# Editing a minibinder against a Rosistilla nickel uptake protein

The target is the nickel uptake substrate-specific transmembrane region from Rosistilla.

Target sequence: MRNLITTLRLALCSLPLLVGCGQQQFPGEQPVFPIEGVVTVDGKPVENIQIALHPAGDLNAEKPFYPQGFTDAEGNVKVSTYADGDGAPAGDYRVTFVLKEYNLLSRSFTGPNRLSAQYADSAKTPITLSVGPDQSNDLGKLDFESN

Starting minibinder: SKKERKEILKELRREFRKELDEHFSEDELREKSEEINEAFMIFDYYIKLFDKVEEEDEDELMDFFEDFLKDLAEKFGEAGKNLLKRFKEFKKKQ

Modelled complex:
Amino acid sequence: MRNLITTLRLALCSLPLLVGCGQQQFPGEQPVFPIEGVVTVDGKPVENIQIALHPAGDLNAEKPFYPQGFTDAEGNVKVSTYADGDGAPAGDYRVTFVLKEYNLLSRSFTGPNRLSAQYADSAKTPITLSVGPDQSNDLGKLDFESN
Amino acid sequence: SKKERKEILKELRREFRKELDEHFSEDELREKSEEINEAFMIFDYYIKLFDKVEEEDEDELMDFFEDFLKDLAEKFGEAGKNLLKRFKEFKKKQ
């Protein structure tokens, strides 16, 4: 018990730099860059379109990360990887889009997909984005047809 | 407060990534990628919901989110259990 408490106190001494002393980034996180875009369905902005960025090519080069997000009520894209709205690491991505309803009781996205199935499949989606520093990482204006 | 409730969700989202890295190998994380992707999507959906709900509905939303964390505990073991424990402690202080 004393050794466990002593070990915890030594970890806390080293951890103030990691936990509470202004550290904003956990070990292993990659730099991220904001993603922009505006999405419409049948010419109108639609909230809660699910967006995911899938690295193109070899998926096992680095530790996995999961850039994803939603559109807001104006159709604006927000992508988060580690923190709200922080964007995605640099790289080339295939971008998927899905519009399903969330069910609070089943705690899942269970409705029928209101967008074409090709946009839900990372291998088939025609939409790509190259993300990098010191540039605009912009999907542009994307208009989808509803099913 | 709504601000504190939203912040705990953001903190738990960030901790979920840390917990996954601590409890699963790189290969296991890749195998679980769809489930992990959906979990982050659900985190972000709840964070959006707290911006929109009226104060009278916040407690119910906290209960729904706790049930989601129970799903994570079942699906991801210790990684989910640690999040659930912290969230329950936060709720007791409310």
């Amino acid at each position: 018990m004393r050794n466990l408490i002593t070990t915890l106190r030594l970890a806390l001494c080293s951890l103030p730099l990691l936990v509470g002393c202004g550290q904003q980034q956990f070990p292993g996180e990659q730099p991220v860059f904001p993603i922009e875009g505006v999405v419409t369905v049948d010419g109108k902005p639609v909230e809660n379109i699910q967006i995911a960025l899938h690295p193109a090519g070899d998926l096992n080069a680095e530790k996995p990360f999961y850039p994803q997000g939603f559109t807001d009520a104006e159709g604006n894209v927000k992508v988060s990887t580690y923190a709200d709205g922080d964007g995605a690491p640099a790289g080339d991505y295939r971008v998927t889009f899905v519009l399903k309803e969330y069910n609070l009781l089943s705690r899942s996205f269970t409705g029928p997909n209101r967008l074409s199935a090709q946009y839900a499949d990372s291998a088939k989606t025609p939409i790509t984005l190259s993300v990098g520093p010191d540039q605009s990482n912009d999907l542009g204006k994307l208009d989808f047809e509803s099913n | 407060s709504k601000k504190e409730r939203k912040e705990i969700l953001k903190e738990l989202r960030r901790e979920f990534r840390k917990e996954l890295d601590e409890h699963f190998s790189e290969d296991e994380l890749r195998e679980k990628s769809e489930e992990i992707n959906e979990a982050f999507m659900i985190f972000d959906y709840y964070i959006k919901l707290f911006d929109k709900v009226e104060e009278e509905d916040e407690d119910e939303l906290m209960d729904f989110f706790e049930d989601f964390l129970k799903d994570l505990a079942e699906k991801f073991g210790e990684a989910g259990k640690n999040l659930l424990k912290r969230f329950k402690e936060f709720k007791k202080k409310q």

All structures and binding outcomes here were computed, not measured.

## The binder's second and third helices

Round 1 tried Arg30Lys/Tyr46Leu/Asp71Ala. The binder's Arg30 had hydrogen-bonded to the backbone of target Glu62, Tyr46 to target Tyr102, and Asp71 had formed a salt bridge with target Arg107. Predicted binding was greatly reduced, and the starting sequence remained the working design. All these polar links disappeared, and the smaller leucine only grazed target Tyr102 and Leu104. Any of these losses could have contributed.

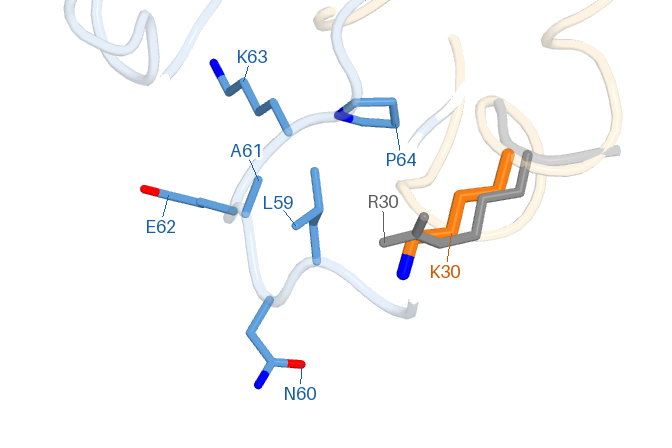
Arg30Lys near target Glu62 and Pro64, with the old side chain gray, the new one orange and target residues blue. These views use one predicted model apiece and draw its polar contacts as dashes; some don't hold up in repeat predictions, and the text doesn't count them.

Round 2 made Phe40Val/Met41Leu/Phe64His. Phe40 had rested on target Tyr66 and Gln68, Met41 on Gln50, Gln68, Phe70 and Phe109, and Phe64 on Leu104 and Leu105. Predicted binding was essentially unchanged, and the edits were not kept. Leu41 retained target Gln68 and Phe70, while the other replacements made only glancing contact. The lost packing may have been dispensable, or offset by small gains elsewhere.

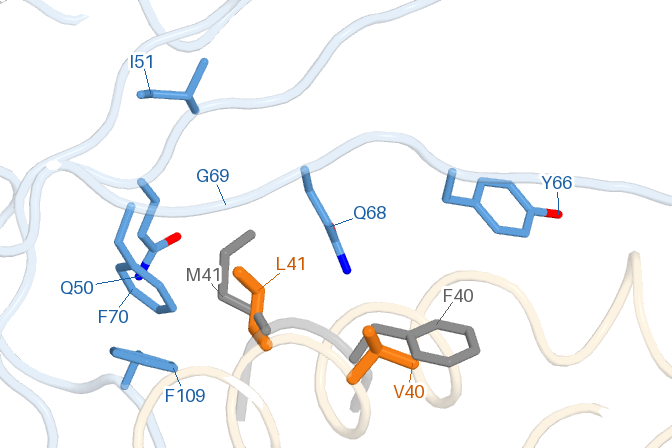
Met41Leu and Phe40Val beside target Tyr66, Gln68 and Phe70.

Round 3 combined Arg13Lys/Ile42Ala/Tyr46Trp/Phe64Tyr. Arg13, on the first helix, had hydrogen-bonded to the backbone of target Thr81, while the other three covered the target's greasy patch of Tyr102, Leu104, Leu105 and Phe109. The variant was a poorer predicted binder and was dropped. Trp46 preserved the tyrosine's contacts, but Lys13 lost the backbone bond, Ala42 lost target Phe109 and Tyr64 lost target Leu104. Thinner coverage of the patch was one plausible cause.

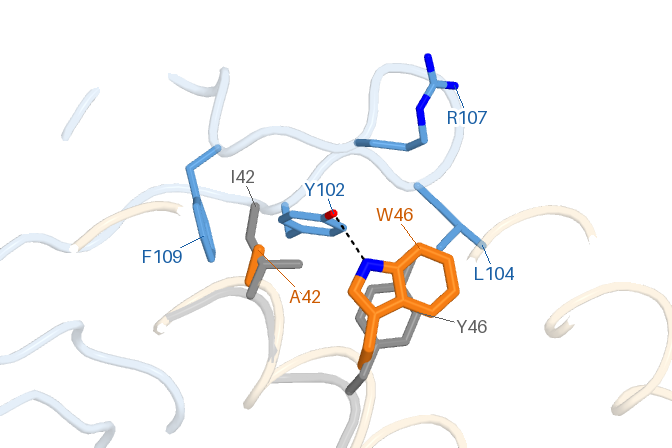
Tyr46Trp and Ile42Ala facing target Tyr102, Leu104 and Phe109.

## The target's loops and central strands

Round 4 introduced Arg13Phe/Arg17Tyr/Phe40Tyr/Asp71Glu. The arginines had bonded to the backbone at target Thr81 and Pro64, Phe40 had lain against Tyr66 and Gln68, and Asp71 had paired with Arg107. The predicted effect was neutral, so the working design stood. The rings at binder positions 13 and 17 both packed on target Tyr82 and nearby residues, perhaps compensating for the lost hydrogen bonds. Tyr40 kept its neighbors, and Glu71 kept the salt bridge.

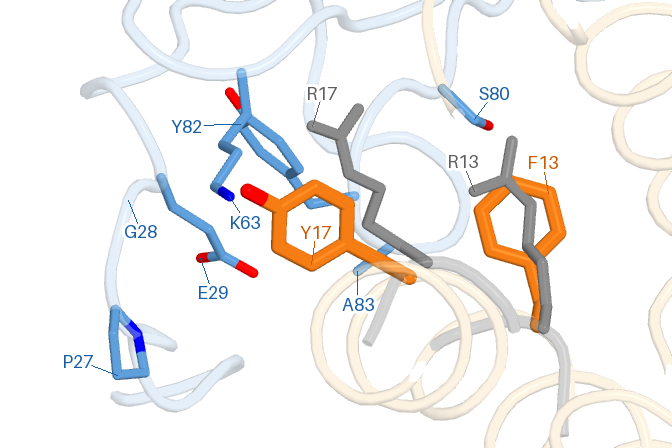
Arg13Phe and Arg17Tyr near target Glu29, Ser80, Tyr82 and Ala83.

Round 5 tested Arg17Gln/Ser33Glu/Met41Arg. Arg17 had bonded to the backbone of target Pro64, Ser33 had brushed Tyr66, and Met41 had lain across Gln50, Gln68, Phe70 and Phe109. Predicted binding was improved, and this became the working design. Arg41 kept most of that packing and added a hydrogen bond to target Gln50. Glu33 settled against target Tyr66, while Gln17 made little contact. Arginine's long stem and polar tip probably suited a site mixing rings and amides, though no edit was tested alone.

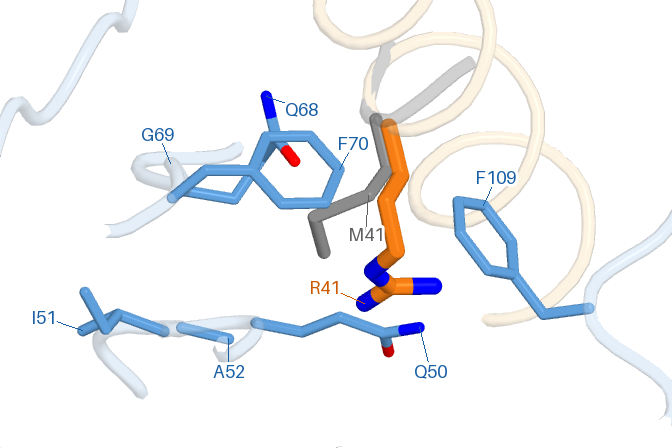
Met41Arg among target Gln50, Gln68, Phe70 and Phe109.

## The leucine patch and the charged edges

Round 6 applied Tyr46Trp/Leu49Tyr/Asp71Ser. Tyr46 had packed on target Tyr102 and Leu104, Leu49 had skimmed Leu104, and Asp71 had paired with Arg107. The predicted effect was strongly negative, and the edits were discarded. Trp46 still hydrogen-bonded to target Tyr102 but no longer packed on it, and Tyr49 found no stable partner. Neutral Ser71 could not form the salt bridge, a likely cost shared with round 1.

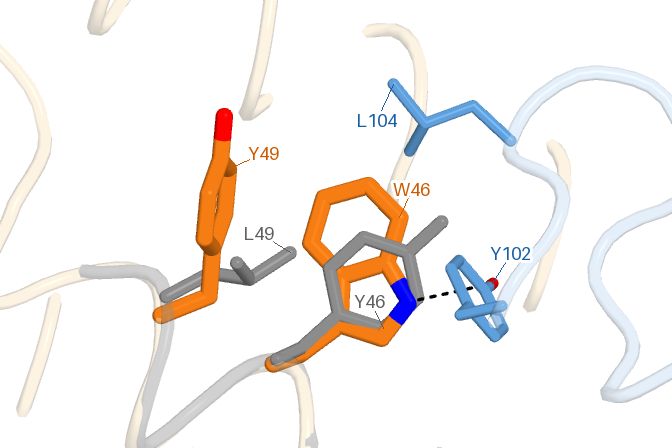
Tyr46Trp and Leu49Tyr beside target Tyr102 and Leu104.

Round 7 made Lys52Arg/Asp67Ser/Asp71Trp. Lys52 had formed a salt bridge with target Glu47, and both aspartates had met target Arg107. Predicted binding was sharply reduced, leaving the working design in place. No reliable complex emerged, so new contacts could not be read. Removing both negative charges beside that arginine was a reasonable suspect.

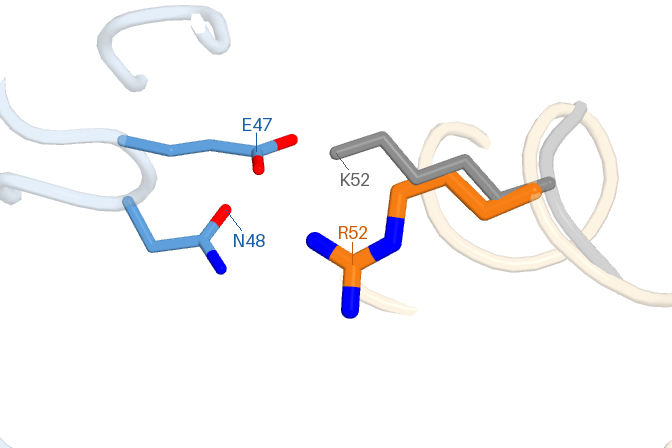
Lys52Arg near target Glu47 and Asn48, with the variant laid onto the working design's pose.

Round 8 tried Arg14Glu/Gln17Glu/Lys52His. Arg14 had paired with target Glu29, packed on Phe26 and bonded to the Gln24 backbone. Gln17 had lightly touched target Pro64 and Tyr66, and Lys52 had paired with Glu47. This was a much poorer predicted binder and was set aside. Its placement on the target was uncertain, but reversing one positive charge and largely removing another would be expected to disfavor the target's glutamates.

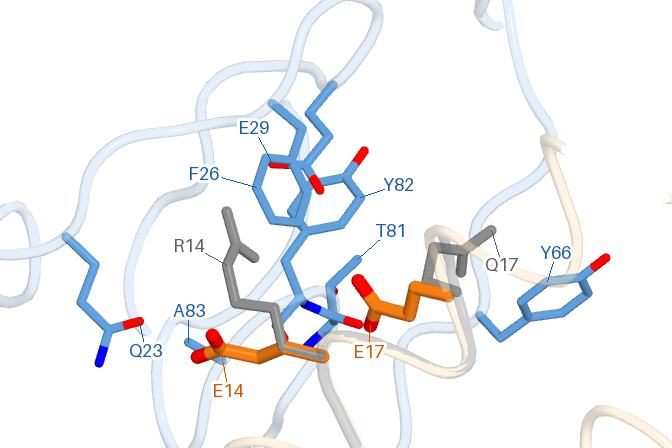
Arg14Glu and Gln17Glu near target Phe26, Glu29 and Tyr82, superimposed on the working design's pose.

## Around the target's Phe70 and Thr81

Round 9 combined Leu29Asn/Arg41His/Asp44Ala/Phe64Asp. Leu29 had packed on target Pro64, and Phe64 on Leu104 and Leu105. Arg41 and Asp44 had both touched target Phe70, hydrogen-bonding to Gln50 and Gln68 respectively. Predicted binding was greatly reduced, and nothing was carried forward. His41 packed broadly and bonded to the backbone of target Ile51 and Gly69, while Asn29 and Ala44 kept their packing partners. However, the bonds to both target glutamines vanished, and Asp64 left the leucines, whose surface probably suited a charge poorly.

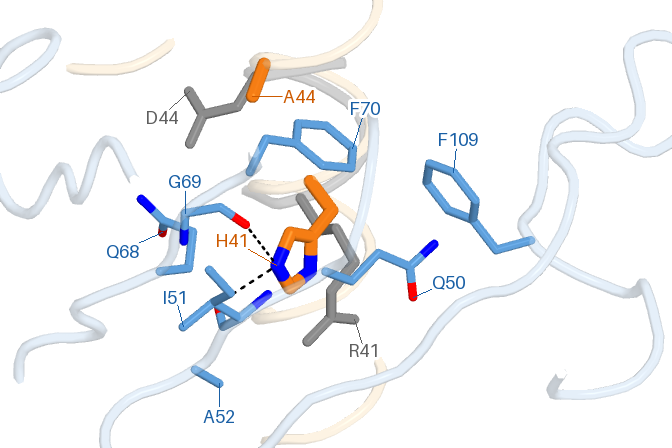
Arg41His and Asp44Ala by target Gln50, Ile51, Gly69 and Phe70.

Round 10 tested Arg13Ser/Lys52His/Asp67Asn, at residues that had contacted target Thr81, Glu47 and Arg107 respectively. The predicted effect was strongly negative, and the working design stayed. The prediction gave no trustworthy binding arrangement. Serine was probably too short to reach the target backbone, and the other edits weakened charge complementarity, but their shares could not be separated.

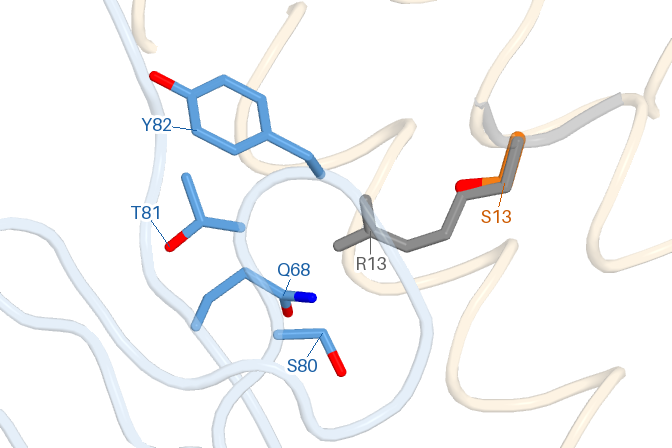
Arg13Ser near target Ser80, Thr81 and Tyr82, overlaid on the working design's pose.

## Target Glu47 and Asp84

Round 11 introduced Glu33Ala/Glu38Arg/Lys52Gln. Glu33 had packed on target Tyr66, Glu38 had grazed Phe109, and Lys52 had paired with Glu47. Predicted binding was reduced, so the edits were dropped. Ala33 scarcely reached the tyrosine, Arg38 had no steady partner, and binder Arg41 lost its bond to target Gln50. Gln52 hydrogen-bonded to target Glu47, possibly a weaker substitute for the salt bridge.

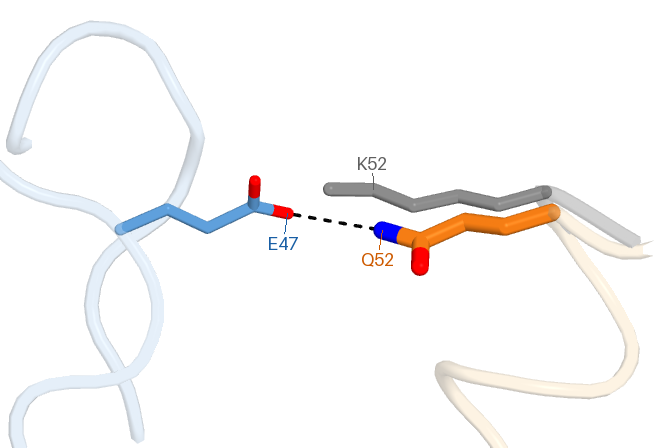
Lys52Gln opposite target Glu47.

Round 12 made Lys10Glu/Arg13Trp/Ile47Val. Lys10 had formed a salt bridge with target Asp84, Arg13 had bonded to the Thr81 backbone, and binder Ile47 had made no lasting target contact. The variant was a far poorer predicted binder and was not kept. Trp13 packed on target Ser80 without the backbone bond, and Val47 remained out of contact. Glu10 placed a negative charge beside target Asp84, probably turning attraction into repulsion.

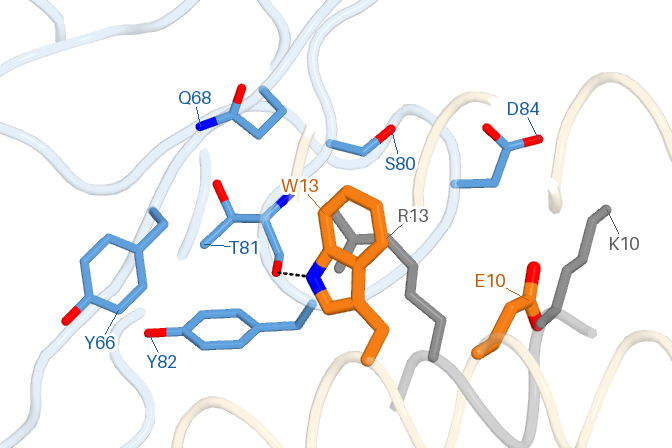
Arg13Trp and Lys10Glu near target Ser80, Thr81 and Asp84.

## Target Gln68, Phe70 and Tyr66

Round 13 applied Asp21Asn/Lys32Arg/Asp44Ile. Asp21 had rested on target Lys63, Lys32 had no steady partner, and Asp44 had hydrogen-bonded to target Gln68 and touched Phe70. The predicted effect was positive, making this the working design. Asn21 stayed on the lysine and Arg32 remained free. Ile44 packed on both target Gln68 and Phe70, and a branched hydrocarbon plausibly suited that ring better than a carboxylate or the small alanine of round 9. Binder Arg13 and Gln17 also gained packing, so the credit was uncertain.

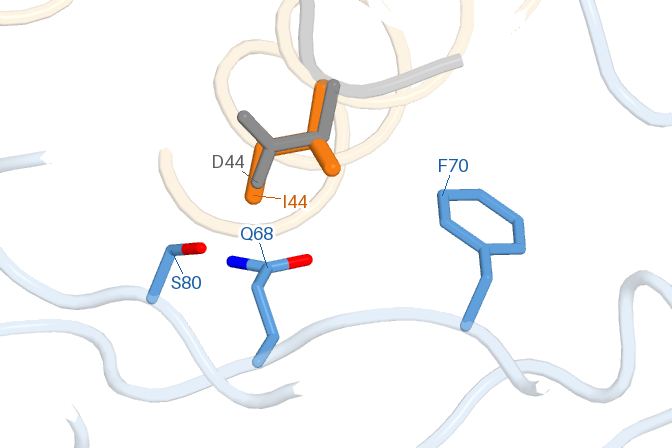
Asp44Ile against target Gln68 and Phe70.

Round 14 tried Gln17Arg/Asn21Asp/Arg41Met, restoring three starting residues. Gln17 had packed on target Phe26, Tyr66 and Tyr82, Asn21 on Lys63, and Arg41 had hydrogen-bonded to Gln50. Predicted binding was reduced, and the working design was retained. Arg17 bonded to the backbone of target Thr81 but lost Phe26 and Tyr66, while Asp21 stayed on Lys63. Met41 packed extensively but lacked the Gln50 bond, which supported, without proving, a benefit from arginine's polar tip.

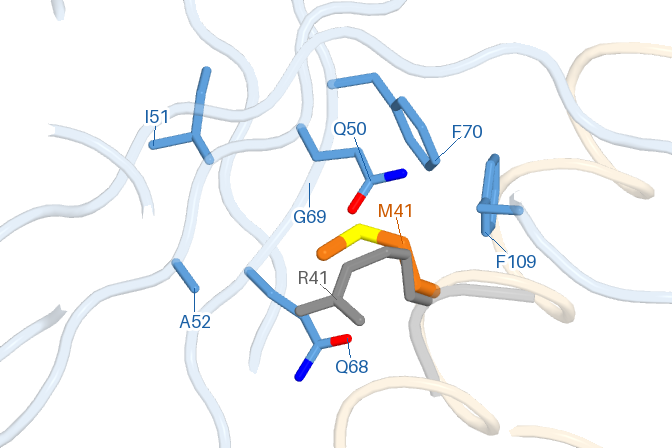
Arg41Met among target Gln50, Gln68, Gly69, Phe70 and Phe109.

Round 15 combined Glu33Ser/Phe40Gln/Asp51Glu/Asp67Glu. Glu33 and Phe40 had packed on target Tyr66, Asp51 had no lasting contact, and Asp67 had touched target Arg107. Predicted binding was improved, and all four edits were kept. Ser33 hydrogen-bonded to target Tyr66 while still packing on it, a possible source of the gain, and Glu67 kept a negative charge by Arg107. Gln40 only brushed target Gln68 and Glu51 sat near the like-charged Asp84, so their contacts did not explain the result.

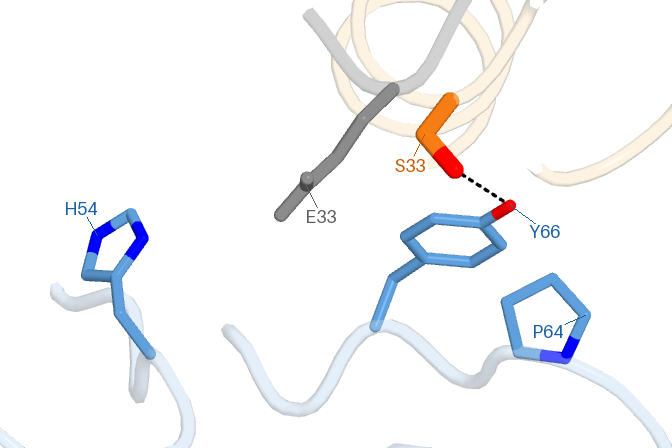
Glu33Ser beside target His54, Pro64 and Tyr66.

## What the target asks of a binder

The best design came from round 15. It was a far better predicted binder than the start, with a confidently modelled interface, and carried Arg17Gln/Asp21Asn/Lys32Arg/Phe40Gln/Met41Arg/Asp44Ile/Asp51Glu/Asp67Glu.

Final sequence: SKKERKEILKELRREFQKELNEHFSEDELRERSEEINEAQRIFIYYIKLFEKVEEEDEDELMDFFEEFLKDLAEKFGEAGKNLLKRFKEFKKKQ

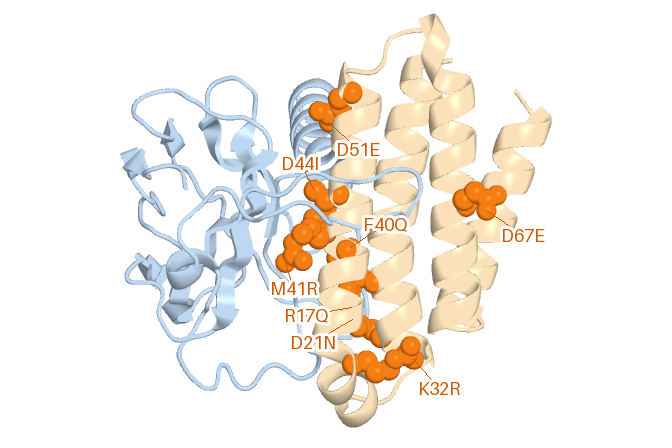
The whole final complex, with the target pale blue, the binder pale orange and side chains that differ from the start as orange spheres.

Because edits always came in groups, each preference is an inference. At the center, the predictions favor a long side chain with a hydrogen-bonding tip at binder position 41, where arginine reached target Gln50 and Gln68, and a hydrophobic one at 44 against target Phe70. Binder Ile42, Tyr45 and Tyr46 covered the target's aromatic and leucine surface, with Phe64 alongside. Serine at binder position 33 offered a hydrogen bond to target Tyr66, whereas position 40 tolerated varied side chains.

Around the edge, the predictions favor complementary charges: binder Lys10, Arg14 and Lys52 opposite target Asp84, Glu29 and Glu47, and acidic residues at binder positions 67 and 71 beside target Arg107. At binder position 13, they favor arginine reaching the target's Thr81 backbone, though phenylalanine appeared tolerable. They disfavor removing or reversing those paired edge charges, shrinking binder Ile42, replacing Tyr46 with leucine or tryptophan, and putting an acid against the target's leucines.